User: The target is a discoidin domain-containing protein from Sphingomonas aerolata, and the binder is a 68-residue minibinder.

Target sequence: MGRRNFDIRKSDWKILRASAPLAELLIDEKNRTDWVAPLIGVDGKPCSVTIDLGHSVELRGFVLKPGWHAPQGAGDPAAWRVRIGDDPGLADAPEEQGEFSNIAANQAPQRLAFARPHRGRYIEIAFTRTAKGETRLAIAELGVLTQ

Starting binder sequence: SALLDELEYVVENTDDDQLVTNVIQFVAEDPSVPFDEAIFRRFAGMPGMTPDLLRILREAYRWVKANR

Predicted structure:
């Protein structure tokens, strides 16, 4: 079953926490605005968002739509880390990591596969680099892949 | 605060919701910019605050309460 999961059950999703304000823009299709966040915040925390999916789901990856209308100084992400689990603090949660292909060439949605499936209600996605060394990133949407 | 002045200006002077949203993001993320209940109520009551922008302002204020 090869199914996109951008829209599935997003009405149940909540932003549990985020390193910058307005991470709801990543999961609120009504606004179609970019989440524009510093790569490293003023408190030194890395750029991250944790989404409560509403219930435990087996996940095989995630989807990222690059920034639609990024302001000057904001760029595409280059590297990611993900934790998935049923504990809201994600203590001892399994971790996946990887890189994005060259987003700037086509700005197409990026589908990122995990090395193995992970079950969890909570997914934390962190971004550790930008494509051209920008100090901010812009992301239009996040989703998950169940297959 | 220059960011609060800019927010007031864009709320009054543009219908570009992305621009207003960006300024709300910058106000909320900067701990040197006050964003307490009085500031929230001041902007929430402005004529230029559409229902969509008000939701965004509330989400930003919620983040500030949890993270500042």
């Amino acid at each position: 079953m090869g199914r996109r999961n951008f829209d599935i059950r997003k009405s149940d999703w909540k932003i549990l926490r985020a390193s910058a304000p307005l991470a709801e823009l990543l999961i609120d299709e009504k606004n179609r605005t970019d989440w524009v966040a510093p790569l490293i915040g003023v408190d030194g925390k890395p750029c991250s968002v944790t989404i409560d999916l509403g219930h435990s789901v087996e996940l095989r990856g995630f989807v990222l739509k690059p920034g639609w209308h990024a302001p000057q100084g904001a760029g595409d992400p280059a590297a990611w880390r993900v934790r998935i689990g049923d504990d809201p603090g994600l203590a001892d949660a399994p971790e996946e990591q990887g890189e994005f292909s060259n987003i700037a060439a086509n700005q197409a949605p990026q589908r990122l596969a995990f090395a193995r499936p992970h079950r969890g209600r909570y997914i934390e996605i962190a971004f550790t680099r930008t494509a051209k060394g920008e100090t901010r990133l812009a992301i239009a949407e996040l989703g998950v892949l169940t297959q | 605060s220059a960011l609060l002045d800019e927010l007031e200006y864009v709320v009054e002077n543009t219908d570009d919701d992305q621009l207003v949203t960006n300024v709300i993001q910058f106000v909320a993320e900067d701990p040197s910019v006050p964003f307490d209940e009085a500031i929230f109520r001041r902007f929430a009551g402005m004529p230029g605050m559409t229902p969509d922008l008000l939701r965004i302002l509330r989400e930003a204020y919620r983040w500030v309460k949890a993270n500042r």

Where does the binder sit?

Reply: Every structure and outcome here is computed, and none rests on a binding measurement. The site is largely loop, taking in much of the target from Ala18 to Pro38, along with His69 and Arg136. It offers nonpolar side chains at Pro21, Leu22 and Val36, exposed backbone, and charges at Glu24, Asp28 and Arg136.

The binder faces it with helices 2 and 4. Each trial is compared with the parent, meaning the best design so far.

User: Trial 1 makes Glu59Arg and Trp63Met, both in helix 4. What happens?

Reply: Predicted affinity decreases sharply. In the parent, binder Trp63 lies against target Ser19, Ala20 and Pro21 and hydrogen bonds to the backbone of Ala18 and Ala20, while binder Glu59 sits against target Glu24. The variant cannot be placed reliably, so its contacts are unknown. Methionine has neither the broad ring nor the NH donor of tryptophan, a plausible cause, though the arginine may contribute too.

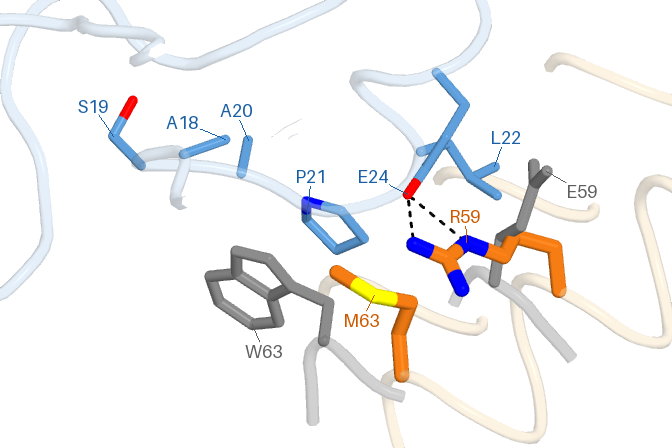
Trp63Met and Glu59Arg near target Ala18, Ala20, Pro21 and Glu24, with old side chains gray, new ones orange and target residues blue. Only one of the repeated predictions is pictured each time, with dashes for its possible hydrogen bonds; only those that persist from model to model count as bonds in the text.

User: Trial 2 pairs Gln18Thr in helix 2 with Asn67Leu in helix 4. How does it fare?

Reply: It is far less likely to bind, by the model. The parent's Gln18 rests on target Thr33, and its Asn67 only grazes target Ala18. No dependable arrangement emerges for the variant. Threonine is shorter than glutamine and less comfortable in a helix, but its effect cannot be separated from that of the leucine.

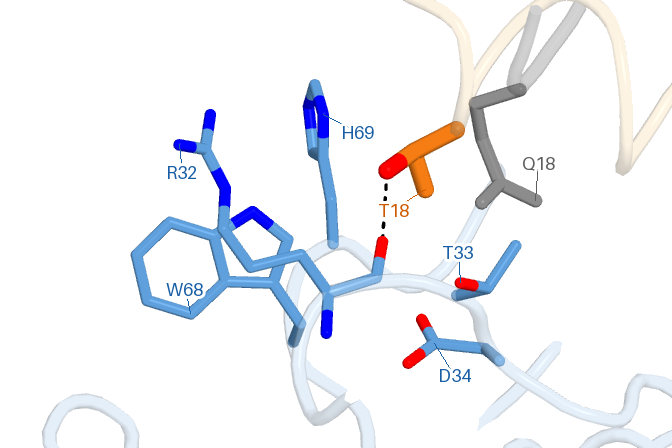
Gln18Thr beside target Arg32, Thr33, Asp34 and His69.

User: What about Gln25Tyr with Tyr61Phe in trial 3?

Reply: Predicted binding is much weaker. Binder Gln25, in helix 2, touches target Leu22 and Val36 and hydrogen bonds to the Val36 backbone. Binder Tyr61, in helix 4, has no consistent contact with the target. The variant's placement is uncertain. A rigid tyrosine ring may not fit where the slim amide reaches the backbone, although the other edit could affect the binder's own fold.

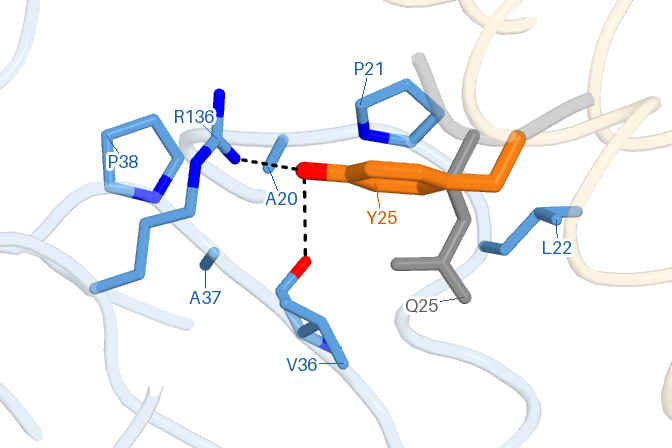
Gln25Tyr among target Pro21, Leu22, Val36 and Pro38.

User: Trial 4 shortens two helix 2 side chains, with Gln25Ala and Glu29Asp. What is the result?

Reply: There is a large decrease in predicted affinity. Binder Ala25 loses the backbone hydrogen bond and only brushes target Pro21 and Leu22. Binder Asp29 still meets Pro21, but lacks the salt bridge that Glu29 makes with target Arg136, suggesting that the charge needs enough reach.

Other contacts loosen as well. Binder Phe26 leaves Arg136, and Trp63 loses its contact with target Ser19 and its hydrogen bond to Ala18. Neither edit can be blamed alone.

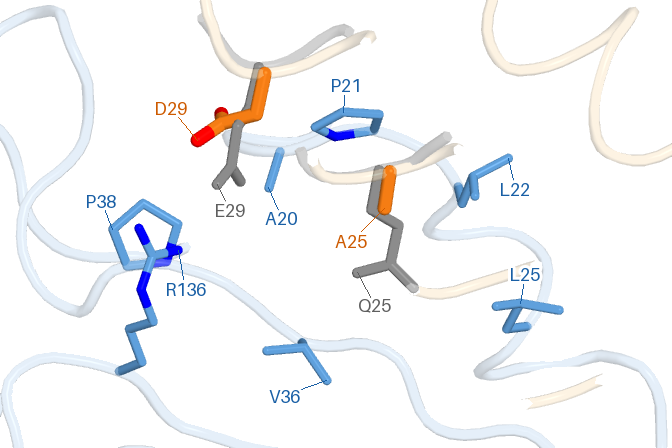
Gln25Ala and Glu29Asp with target Pro21, Leu22, Val36 and Arg136.

User: Trial 5 is Phe26Leu alone, in helix 2. What does it do?

Reply: Predicted binding is about the same, and the edit is not kept. Phenylalanine lies against target Arg136, which leucine hardly reaches, while binder Gln18 gains a contact with target His69. The aromatic ring seems dispensable, or the new contact offsets its loss.

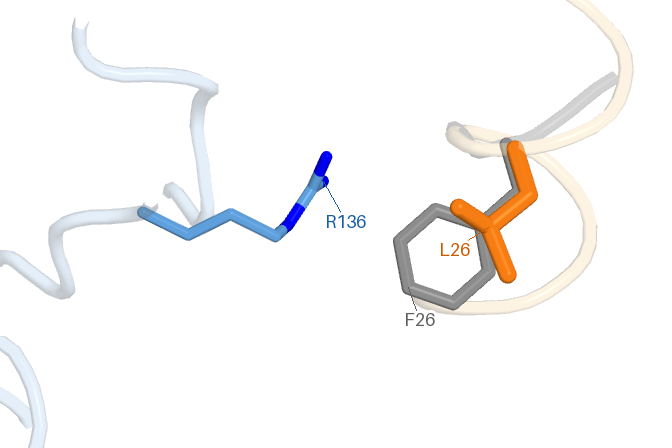
Phe26Leu next to target Arg136.

User: And Glu29Met in trial 6?

Reply: Predicted affinity decreases. Methionine keeps the contact with target Pro21 and adds one with Pro38, but cannot form the salt bridge to Arg136. Since this edit stands alone, it suggests that the charge pair is worth more here than extra nonpolar contact.

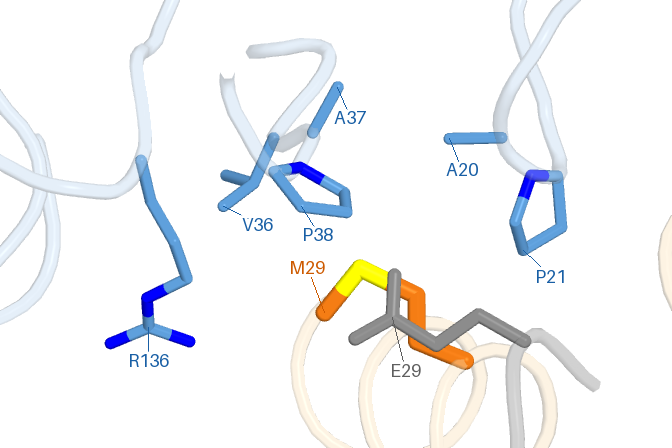
Glu29Met near target Pro21, Pro38 and Arg136.

User: Trial 7 combines Glu29Arg and Ala60Leu. How does that compare?

Reply: By the model, this variant is much less likely to bind, and it has no trustworthy bound position. Arginine replaces the acidic partner of target Arg136 with a like charge. In helix 4, the parent's small Ala60 sits against target Leu22, where leucine may be too bulky. Repulsion, crowding or both could be responsible.

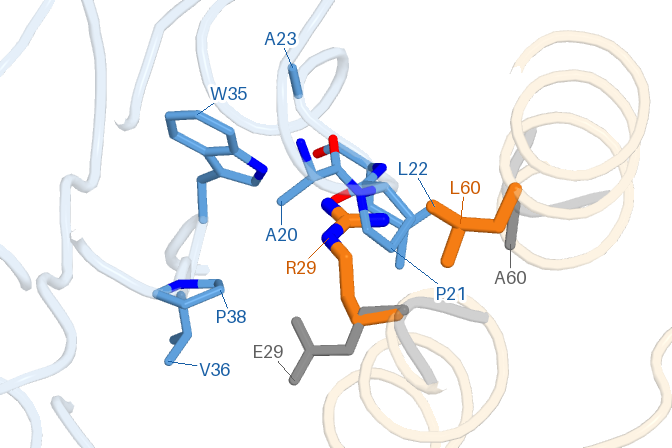
Glu29Arg and Ala60Leu, with the variant laid onto the parent's pose, near target Pro21, Leu22, Val36 and Pro38.

User: Trial 8 makes Gln18Asp and Gln25Asn. What follows?

Reply: Predicted binding is far weaker. The parent's glutamines reach target Thr33 and the Val36 backbone, respectively, but the variant's contacts cannot be read with confidence. Asparagine keeps the amide on a chain one carbon shorter, so it may fall short of the backbone. Aspartate also shortens its side chain and brings a negative charge near target Asp34. Either could matter.

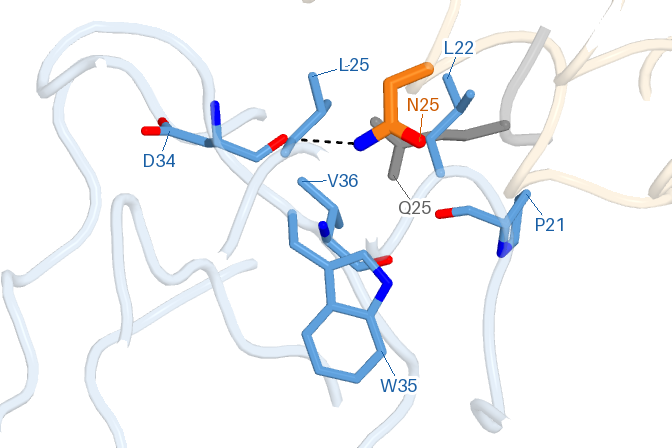
Gln25Asn beside target Pro21, Leu22, Asp34 and Val36.

User: What does Glu59Leu do in trial 9?

Reply: Predicted affinity increases. Binder Glu59 holds a negative charge close to target Glu24. Leucine keeps contact with that residue without the charge, and it suits a helix well. The likely benefit is relief of repulsion. Glu59Leu is carried forward in the new parent.

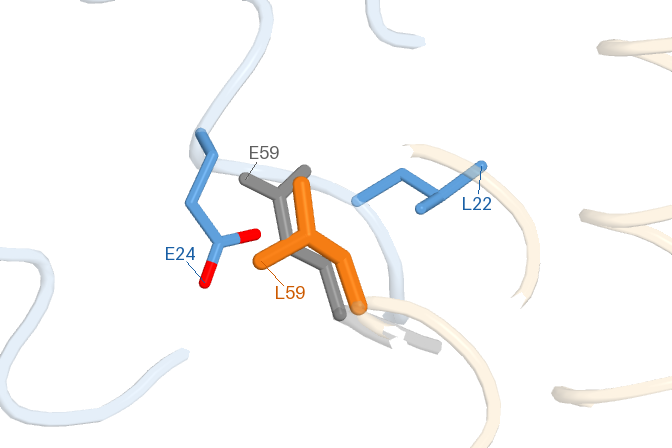
Glu59Leu with target Leu22 and Glu24.

User: Trial 10 puts Arg55Asn into helix 4 of that parent. What is the effect?

Reply: Predicted affinity is essentially unchanged, so Arg55 stays. Its salt bridge to target Asp28 disappears, and asparagine finds no lasting partner, while binder Gln25 gains contact with target Val36. This bridge seems to add little, perhaps because water competes well for both charges.

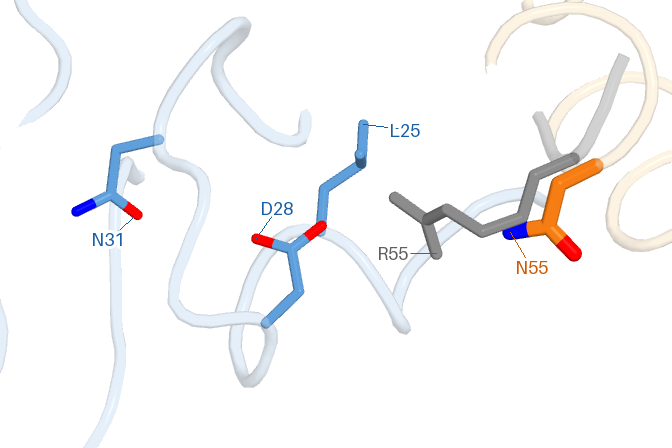
Arg55Asn near target Leu25, Asp28 and Asn31.

User: Trial 11 tries Gln25Leu with Leu59His. How does it come out?

Reply: Binding is predicted to be much weaker. In this parent, Gln25 touches target Leu22 and hydrogen bonds to the backbone of Asp34. Leucine nestles against target Pro21, Leu22 and Val36, but its side chain cannot hydrogen bond. Binder His59 touches target Glu24, as Leu59 does. The lost bond is the most visible explanation, though histidine may carry its own cost.

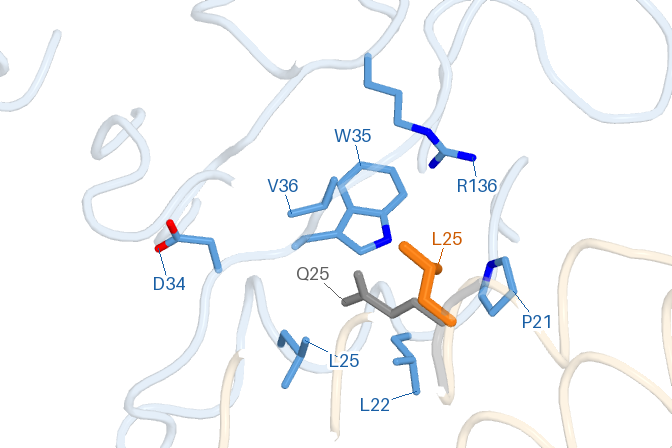
Gln25Leu among target Pro21, Leu22, Asp34 and Val36.

User: Trial 12 makes Asp17Leu in helix 2 and Asp52Glu in helix 4. What happens?

Reply: Predicted affinity increases greatly. Neither aspartate engages the target consistently. Binder Leu17 now lies against target Asn31 and Thr33, and the longer Glu52 reaches Asn31 and hydrogen bonds to it.

Both helices thus grip the same loop, which apparently outweighs bringing Glu52 near the like charge of target Asp28. The credit cannot be divided between the edits. Both join Leu59 in the new parent.

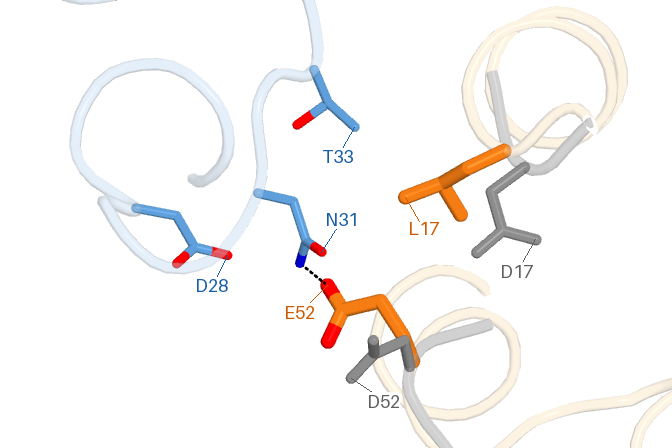
Asp52Glu and Asp17Leu beside target Asp28, Asn31 and Thr33.

User: How do Gln25Val and Arg55His fare in trial 13?

Reply: The model makes this design far less likely to bind. The parent's Gln25 now hydrogen bonds to the backbone of target Pro21 and Val36, whereas valine retains only the Leu22 contact. Binder His55 loses the salt bridge to target Asp28, and Leu59 gains contact with Leu22. Because losing that bridge costs little in trial 10, valine is the likelier cause, though the parent and the replacement differ.

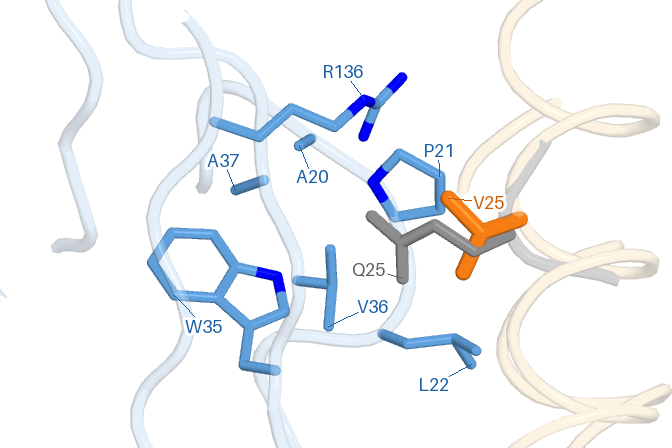
Gln25Val with target Pro21, Leu22 and Val36.

User: Trial 14 combines Gln25Ile and Glu52Lys. What do the predictions say?

Reply: They show a steep decrease in affinity. Isoleucine touches target Leu22 but gives up the backbone hydrogen bonds, and Lys52 merely skims target Asn31, with no hydrogen bond. Binder Leu59 gains contact with Leu22, but Glu29 slips from target Pro38 and Trp63 from target Ser19. Each edit removes polar bonding, so both may contribute.

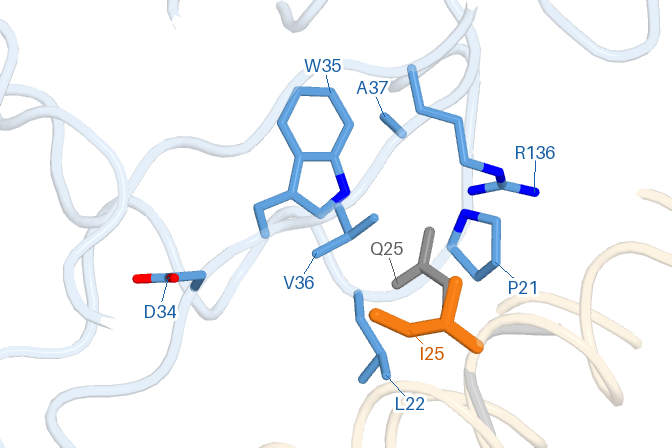
Gln25Ile near target Pro21, Leu22, Asp34 and Val36.

User: What about Ala2Glu and Gln18Tyr in trial 15?

Reply: Predicted binding is weaker. Binder position 2, in helix 1, makes no regular target contact with either side chain. The parent's Gln18 touches target Thr33, Asp34 and His69 and hydrogen bonds to the Asp34 backbone, while tyrosine keeps only His69.

Binder Leu17 also loses target Thr33, and Gln25 its bond to Pro21, although Glu52 gains a salt bridge with target Lys30. The ring probably unsettles this patch, but the edit is not tested alone.

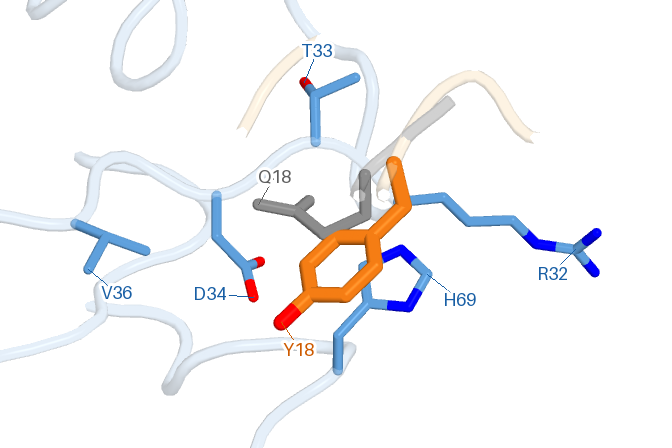
Gln18Tyr beside target Thr33, Asp34 and His69.

User: Trial 16 is Ala60Ile. What is the outcome?

Reply: Predicted affinity decreases greatly. Alanine fits against target Leu22, and with isoleucine no convincing complex is found. The bulky, branched side chain probably holds helix 4 off the surface, which would also fit the result with leucine in trial 7.

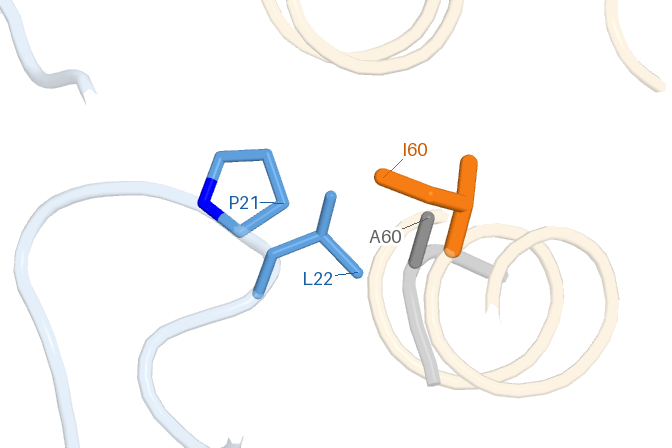
Ala60Ile next to target Pro21 and Leu22.

User: Which design is best overall?

Reply: It is the design from trial 12, carrying Asp17Leu, Asp52Glu and Glu59Leu. Its predicted binding is far stronger than that of the starting design, and its interface is modelled with confidence.

Final binder sequence: SALLDELEYVVENTDDLQLVTNVIQFVAEDPSVPFDEAIFRRFAGMPGMTPELLRILRLAYRWVKANR

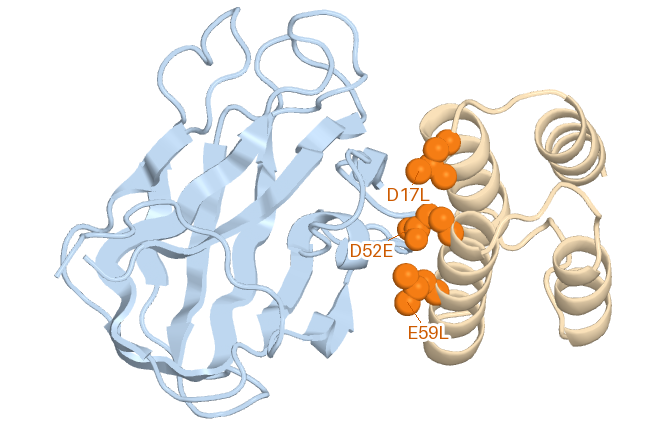
The whole final complex, with the target pale blue, the binder pale orange and the side chains that differ from the start as orange spheres.

User: What does this target want from a binder?

Reply: The predictions favor a close fit around target Pro21 and Leu22, secured by hydrogen bonds to exposed backbone. In binder helix 2, that means glutamine at 25 and 18, plus glutamate at 29 to reach target Arg136. Every replacement of Gln25 comes with much weaker predicted binding, though always alongside another edit. In helix 4, they favor a small alanine at 60 and probably tryptophan at 63. Binder Ala28 and Ile56 also touch this patch but are untested.

Around that center, they favor uncharged leucine at 59 beside target Glu24, and Leu17 together with Glu52 at the target's Asn31 loop. Binder positions 26 and 55 each tolerate a substitution.

The predictions argue against bulk at 60, losing the long acidic side chain at 29, and trading the glutamines' backbone hydrogen bonds for nonpolar contact.